# Side-chain swaps in a minibinder against NADH-quinone oxidoreductase subunit E

The target was NADH-quinone oxidoreductase subunit E from Pseudomonadota.

Target sequence: MSAADQSLLTEESRIELDSWIAKYPPEHKVSAVMAGLRIAQEQNGGWLSNELIEAVADYLEMPNIAAYEVATFYSMYEREAVGRHKLCLCTNISCMLRGSDELVNHLQQRLGIKLGETTADGRITLKEVECLGACVNAPVAQLGRDYYENLTPDALDRILDQLDESVLKEPS

Starting minibinder: GNYLLYEIEEKKEEFLKYDPSPNLQKPFESMYYSVINLFKGGDYEKFEEIAEELLEFLEEFLEYENQ

This is the structural model for those sequences.
Amino acid sequence: MSAADQSLLTEESRIELDSWIAKYPPEHKVSAVMAGLRIAQEQNGGWLSNELIEAVADYLEMPNIAAYEVATFYSMYEREAVGRHKLCLCTNISCMLRGSDELVNHLQQRLGIKLGETTADGRITLKEVECLGACVNAPVAQLGRDYYENLTPDALDRILDQLDESVLKEPS
Amino acid sequence: GNYLLYEIEEKKEEFLKYDPSPNLQKPFESMYYSVINLFKGGDYEKFEEIAEELLEFLEEFLEYENQ
Repeated sequence: MSAADQSLLTEESRIELDSWIAKYPPEHKVSAVMAGLRIAQEQNGGWLSNELIEAVADYLEMPNIAAYEVATFYSMYEREAVGRHKLCLCTNISCMLRGSDELVNHLQQRLGIKLGETTADGRITLKEVECLGACVNAPVAQLGRDYYENLTPDALDRILDQLDESVLKEPS
Repeated sequence: GNYLLYEIEEKKEEFLKYDPSPNLQKPFESMYYSVINLFKGGDYEKFEEIAEELLEFLEEFLEYENQ
């Protein structure tokens, strides 16, 4: 049995995961897989390492491969390190025809990173996503819960400039 | 009658038609069993949490496959 090292799950995470497991019959621990992966992701700054996925799988007594498939298939799970701000750009064909590829190039040059990477200061992770449901208003991006349409490089730069001020956005 | 149950049942039928891998079917079946039992047992707060998670599981799968 791999010591996939359940100690990678903090006490707080194990307590919360146990509360989800308790919602199910003992023989159905796998029902908590989505919650378990979400808890581990939040513990780890918003992303899942392979070791964390395996720790969750071991905790739920399920095969590693099954936990990997869930973590990989569902878009809510981040498999690579993410920064404090996740900026998602639509790269669907309809959006690219409306100039999203130009915005991607602009952001990569401005931030000094490629899609899927995080800035060196840990502030911004740049992600691509398929269709955000607003292709007629492309180029479109999402930043946290905020949704931006009809974007230009100048508009994006203004949004990014405001992020330095947004370090003070923590909820009261 | 419950709206979440109605949505889940509709999307379950479509999900199963795609013959998803066993690695996705097992978590689905386990969540579905639990959703039904919580509803029948009257724990509607836990039911709603799990039912919404299951619905998201189904919706994301179907959105991807229907493209």

All structures and binding outcomes here were computed from models of the interface, not measured.

## 1. F61V

The first mutant replaced F61, in the binder's third helix, with valine. The starting sequence served as the working design and had no reliable placement on the target, so F61 had no assignable contacts.

The prediction flagged F61V as a possible affinity loss. The mutant could not be placed either, leaving no contacts to explain the result.

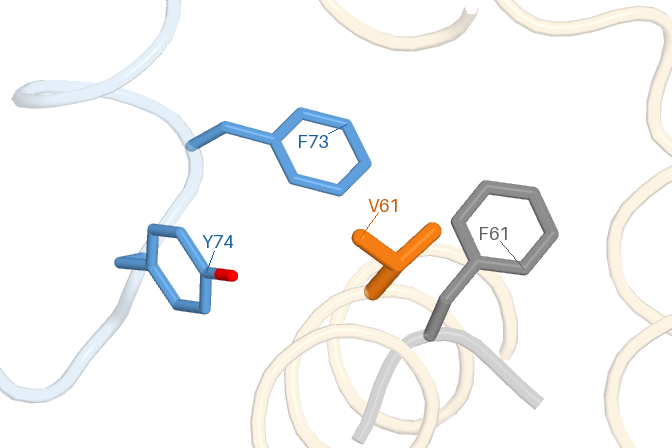
F61V near target F73 and Y74, with the old side chain gray, the new one orange and target residues blue. These views use one predicted model apiece and draw its polar contacts as dashes; only those that persist from model to model count as bonds in the text.

## 2. F61Q

The same binder phenylalanine, its partners unknown, became polar glutamine.

What happened to predicted binding with F61Q was that it went down. Placement remained uncertain, but losses with both a nonpolar and a polar replacement suggested that the large aromatic ring was useful. F61 stayed.

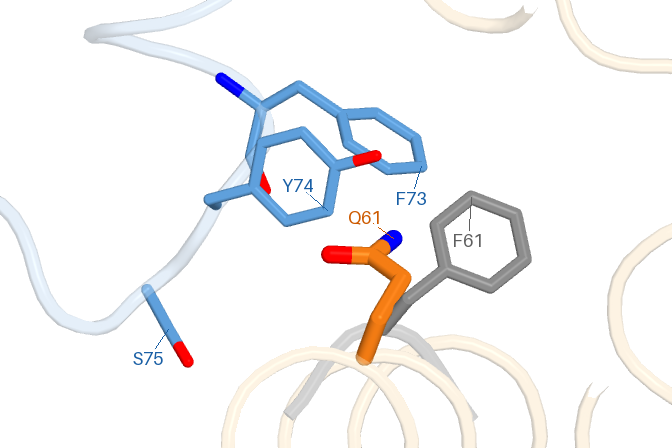
F61Q near target F73, Y74 and S75, with the old binder overlaid on the new pose.

## 3. L24F/L38V

Two leucines in the binder's second helix, neither with established contacts, changed together: L24 to larger phenylalanine and L38 to smaller valine.

Under L24F/L38V, modelled binding to the target was worse. No dependable pose emerged, and this mutant could not separate the two effects. Neither swap was kept.

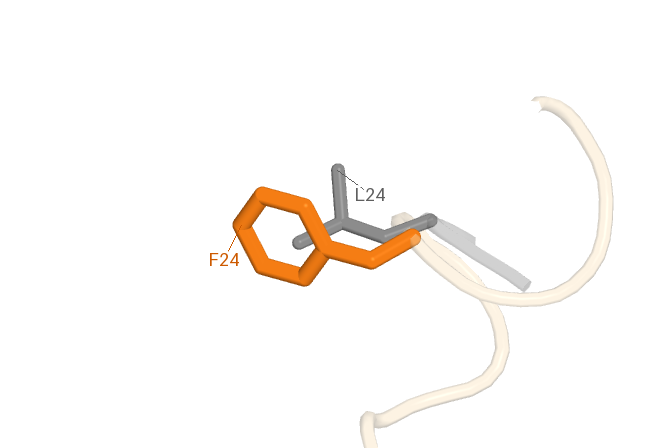
L24F, with the old binder overlaid on the new pose and no target residue near enough to draw.

## 4. I50M/E60D

In the binder's third helix, I50 became flexible methionine and E60 became aspartate, which is shorter but still negative. What the old residues touched was unresolved.

Following I50M/E60D, predicted binding was reduced. The complex remained too uncertain to suggest why, and the working design was unchanged.

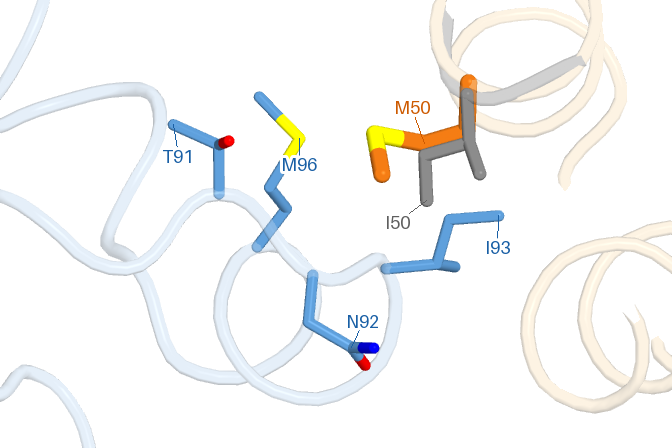
I50M near target T91, N92, I93 and M96, with the old binder overlaid on the new pose.

## 5. L24F

Binder L24, still without defined partners, was swapped for phenylalanine on its own.

Honestly, the L24F mutant looked like a step backward in the model. It gave no trustworthy contacts, but showed that this swap was unfavorable even without L38V. A rigid ring may have fitted less well than leucine, which was retained.

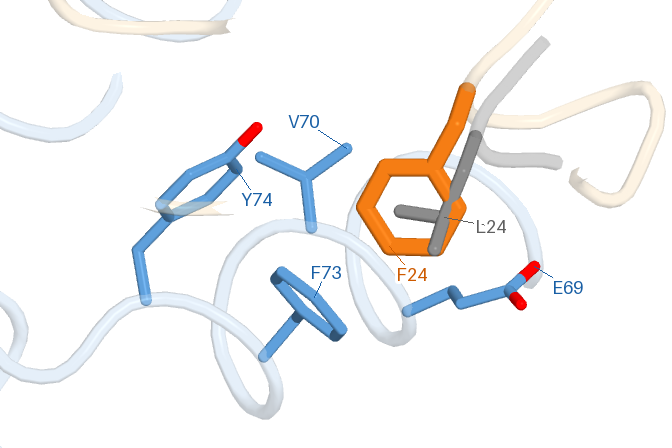
L24F beside target E69, V70, F73 and Y74.

## 6. E53K

This swap reversed the charge of E53, a third-helix binder residue whose contacts were also undetermined.

On this prediction, E53K would make binding weaker. Without a credible pose, the loss could not be traced to any charge pairing, and lysine was not adopted.

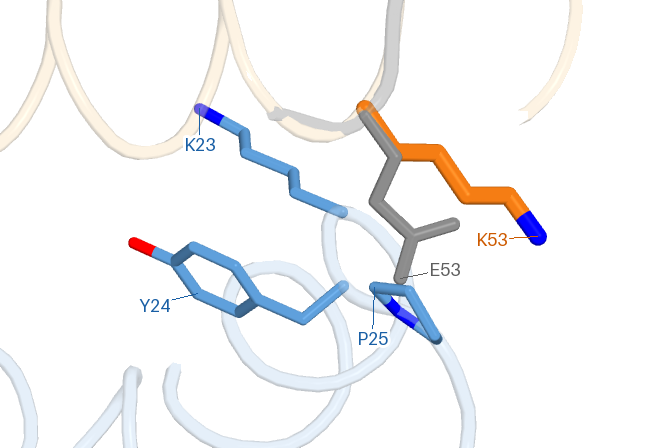
E53K near target K23, Y24 and P25, with the old binder overlaid on the new pose.

## 7. E60S

Binder E60, with no assignable contacts, became small, neutral serine.

The prediction flagged E60S as a possible affinity gain, and a large one. The binder now took a well-defined position, with S60 against target F73 and Y74. A long, charged side chain may have been costly to bury beside these rings, consistent with aspartate's failure to help in mutant 4. E60S entered the working design.

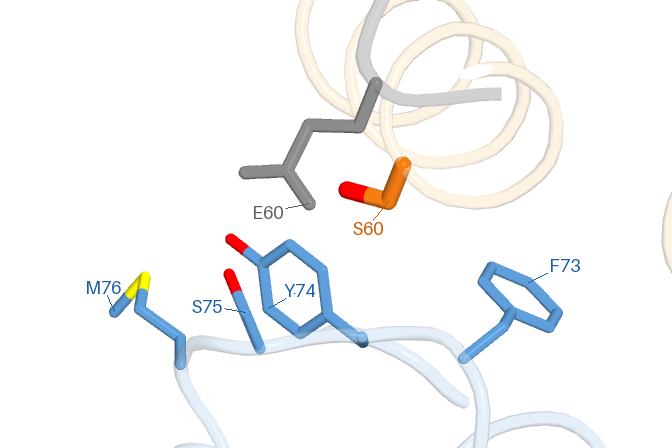
E60S beside target F73, Y74, S75 and M76.

## 8. L24M/S34N

In the binder's second helix, L24 became methionine and S34 became asparagine. L24 had rested against target E69, V70 and F73, and S34 against target Y24.

What happened to computed binding with L24M/S34N was that it fell sharply. The binder could no longer be placed reliably. Losing leucine's branched shape or enlarging position 34 could have been responsible, and both swaps were dropped.

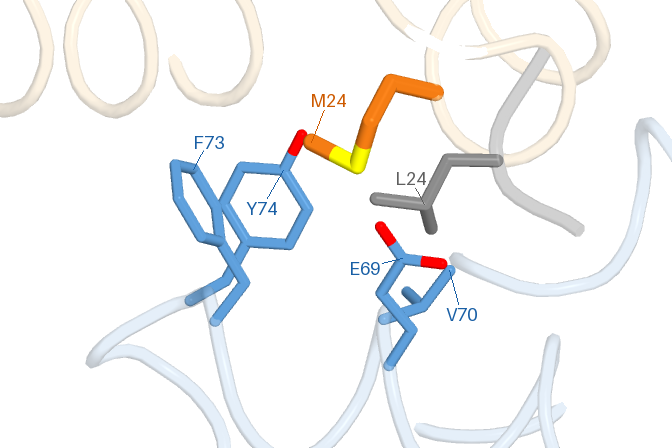
L24M beside target E69, V70, F73 and Y74.

## 9. S34W

Binder S34, the neighbor of target Y24, was replaced by tryptophan, the largest side chain.

Under S34W, predicted binding was far worse. This swap alone erased confidence in the pose. The space beside target Y24 probably suited serine but could not hold a double ring, so S34 remained.

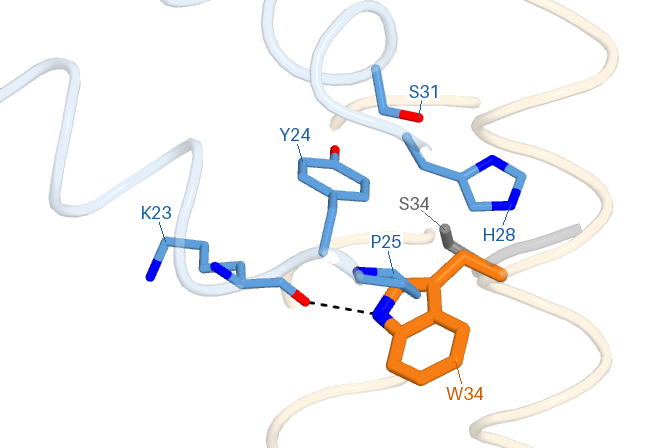
S34W among target K23, Y24, P25, H28 and S31.

## 10. S34Y/E56M

Tyrosine replaced binder S34, next to target Y24, while methionine replaced E56 in the third helix. E56 had lain against target M34 and Y74 and formed a hydrogen bond to Y74.

Following S34Y/E56M, expected binding was greatly reduced, with no dependable placement. Crowding at position 34 would fit the tryptophan result, although methionine also lacked glutamate's hydrogen-bonding carboxylate. Neither swap was carried forward.

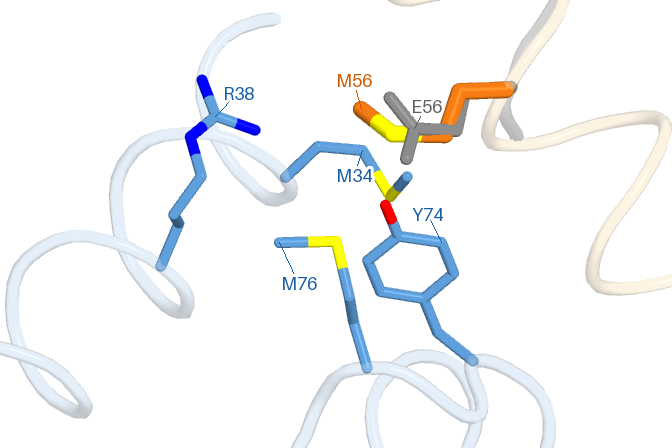
E56M near target M34, R38, Y74 and M76, with the mutant overlaid on the earlier design's pose.

## 11. E56G

Glycine removed the side chain of binder E56, which had touched target M34 and hydrogen-bonded to target Y74.

Honestly, the E56G mutant looked like a big step backward for predicted binding. Its position on the target became uncertain. Glycine could have hurt both by removing those contacts and by loosening the helix, and the working design kept E56.

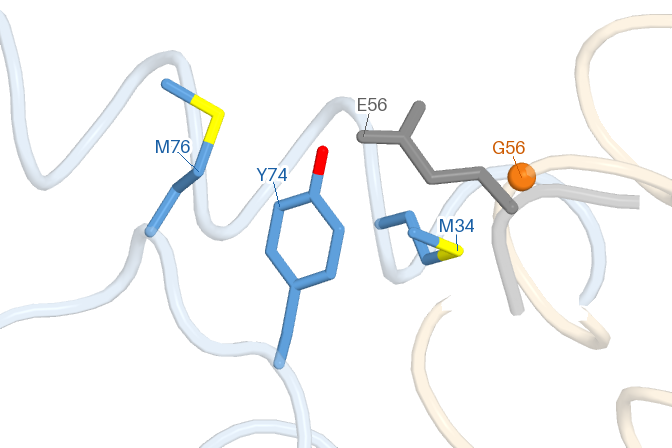
E56G beside target M34, Y74 and M76.

## 12. L24K

Positively charged lysine replaced binder L24, which had contacted target E69, V70 and F73.

On this prediction, L24K would make binding much weaker. No reliable pose survived. Although target E69 offered an opposite charge, V70 and F73 probably made the site better suited to a nonpolar side chain. Leucine stayed.

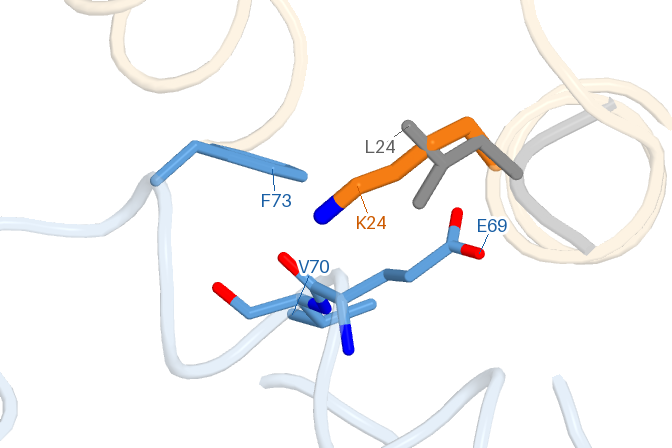
L24K near target E69, V70 and F73, with the mutant overlaid on the earlier design's pose.

## 13. E53P

Proline replaced E53 in the binder's third helix. The glutamate had leaned on target W20 and formed a salt bridge with target R38.

The model flagged E53P as a possible affinity gain. P53 kept the W20 contact without the salt bridge, and binder S30 gained a hydrogen bond to target S31. Proline often disrupts helices, but here its compact, uncharged ring may have suited W20 or subtly reseated the binder. E53P joined E60S in the working design.

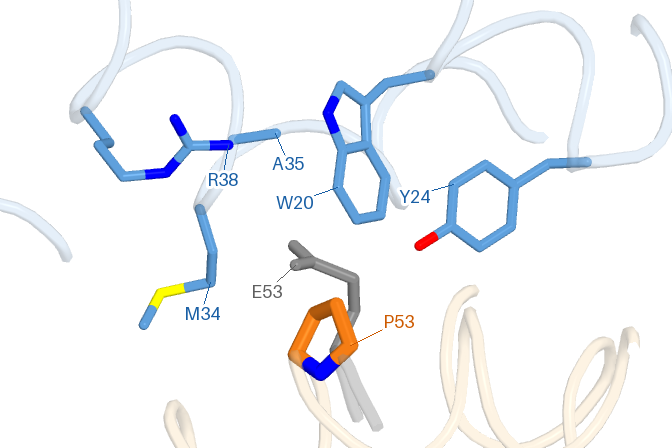
E53P among target W20, Y24, M34, A35 and R38.

## 14. P27I/L38A

In the binder's second helix, P27 became isoleucine and L38 became alanine. P27 had only grazed target V30 and V33, while L38 had no consistent target partner.

What happened to predicted binding with P27I/L38A was that it went up. I27 nestled against target V30 and M62, and A38 made no lasting contact. Binder N23 lost its packing against target E69, as did binder L24 against target V70. Better filling of a hydrophobic patch by I27 was a plausible reason, though neither swap was tested alone. Both were carried forward.

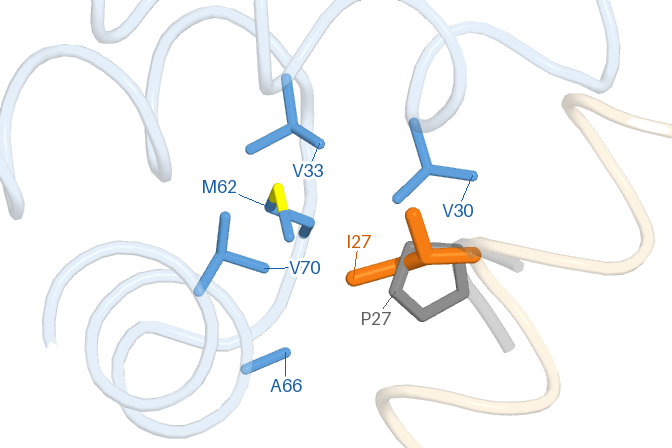
P27I among target V30, V33, M62, A66 and V70.

## 15. S30E/I50R

This mutant put glutamate at binder S30 in the second helix and arginine at I50 in the third. S30 had touched and hydrogen-bonded to target H28, with a backbone hydrogen bond to target S31. I50 had rested on target K23 and Y24.

Under S30E/I50R, modelled binding was worse. E30 kept the H28 contacts and reached target V30, but lost the S31 bond. R50 still touched target Y24 and hydrogen-bonded to the backbone of K23. Elsewhere, binder I27 and S34 lost their packing against target V30 and Y24, respectively, and binder M31 lost its backbone bond to target S31. The longer side chains may have pushed their neighbors away, and the pair was discarded.

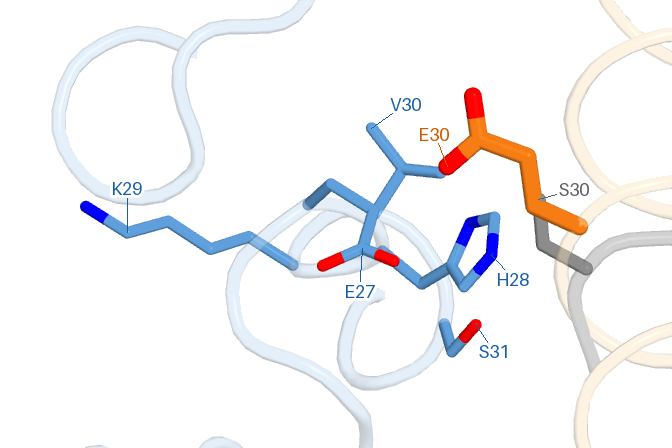
S30E beside target E27, H28, K29, V30 and S31.

## 16. L24K/F57Y

Binder L24, then touching target E69 and F73, became lysine. F57, which lay in the binder's third helix against target M34 and F73, became tyrosine.

Following L24K/F57Y, computed binding was steeply reduced. K24 formed a salt bridge with target E69 and still touched F73, but Y57 retained only M34. Binder N23 lost its hydrogen bond to target E69, while binder E56 and Y64 slipped off target M34 and T72, respectively. The salt bridge apparently could not repay these losses. Mutant 12 made lysine a suspect without clearing tyrosine, and neither was kept.

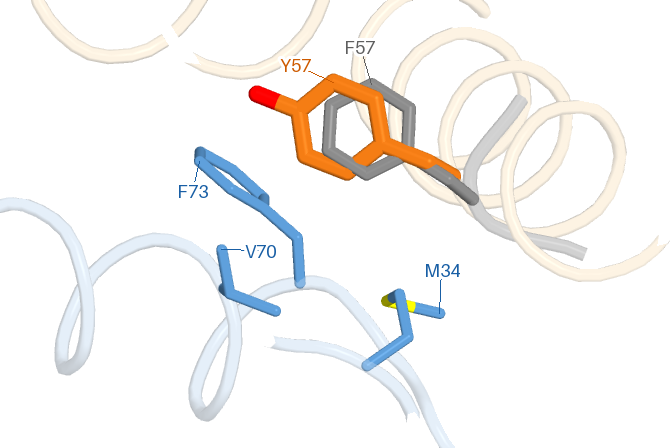
F57Y beside target M34, V70 and F73.

## 17. Y33F

This swap removed the hydroxyl from Y33, a second-helix binder residue lying against target H28.

Honestly, the Y33F mutant looked like a wash in the prediction. F33 made the same contact, suggesting that the hydroxyl contributed little. The working design retained tyrosine.

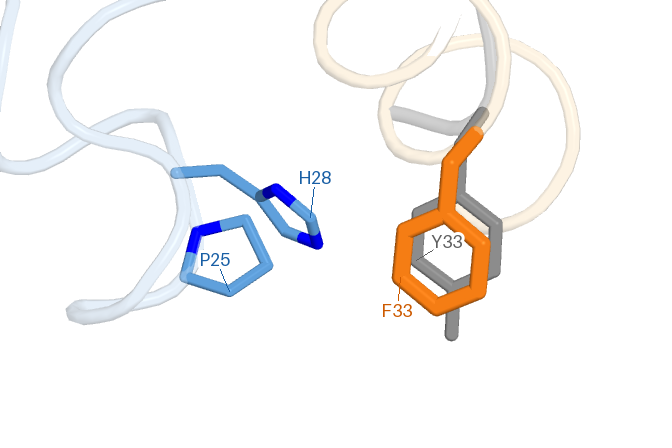
Y33F beside target P25 and H28.

## 18. Q25R

Arginine replaced Q25, which sat in the binder's second helix without a persistent target contact.

On this prediction, Q25R would leave binding about the same. R25 found no regular partner either, probably explaining the tolerance. Binder E56 lost its hydrogen bond to target Y74, hinting that this bond alone did not account for the earlier losses at position 56. The swap was not adopted.

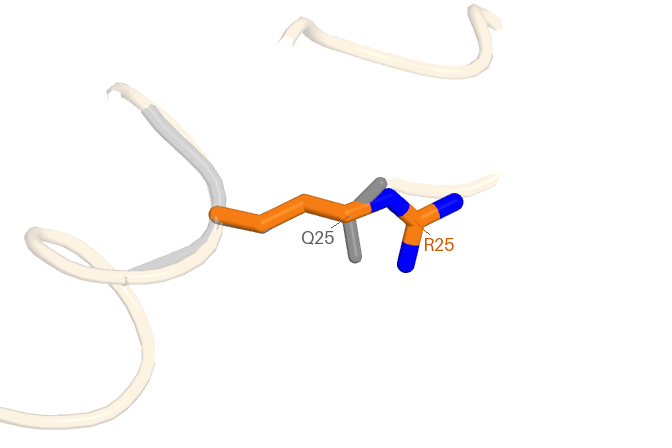
Q25R, with the old binder overlaid on the new pose and no target residue near enough to draw.

## What the predictions favor

The best design overall carried P27I/L38A/E53P/E60S. It had a confidently modelled interface and was predicted to bind far better than the start.

Final sequence: GNYLLYEIEEKKEEFLKYDPSPNLQKIFESMYYSVINAFKGGDYEKFEEIAEPLLEFLESFLEYENQ

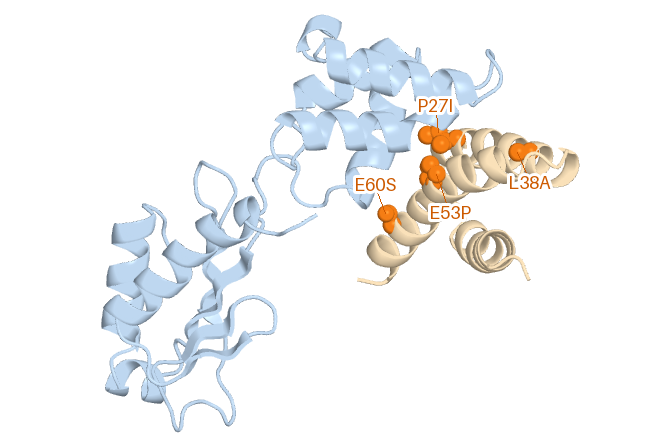
The final complex, with the target pale blue, the binder pale orange and the side chains of P27I/L38A/E53P/E60S as orange spheres.

The predictions favored a binder whose second and third helices carried the interface. The clearest preference was for small, neutral serine at binder position 60, against target F73. Binder L24, F57, F61 and Y64 surrounded the same ring with hydrophobic and aromatic side chains, while binder E56 reached target M34 and Y74.

Nonpolar side chains also appeared to suit two other patches: binder P53 on target W20, and binder I27, introduced together with A38, on target V30 and M62. Binder I50 covered target K23 and Y24, and either tyrosine or phenylalanine served at binder position 33 against target H28.

Small polar residues were favored at binder S30, beside target H28 and S31, and at binder S34, beside target Y24. Further polar links were never varied directly: binder S21 and N23 hydrogen-bonded to target E69, binder M31 made a backbone bond to target S31, and binder E49 formed a salt bridge with target K23.

The predictions argued against bulk at binder position 34, lysine or phenylalanine at 24, lysine at 53, glycine at 56 and removal of the ring at 61. They also disfavored long, charged residues at 30 and 50 together. Against this target, a close fit that preserved neighboring contacts appeared to matter more than an added salt bridge.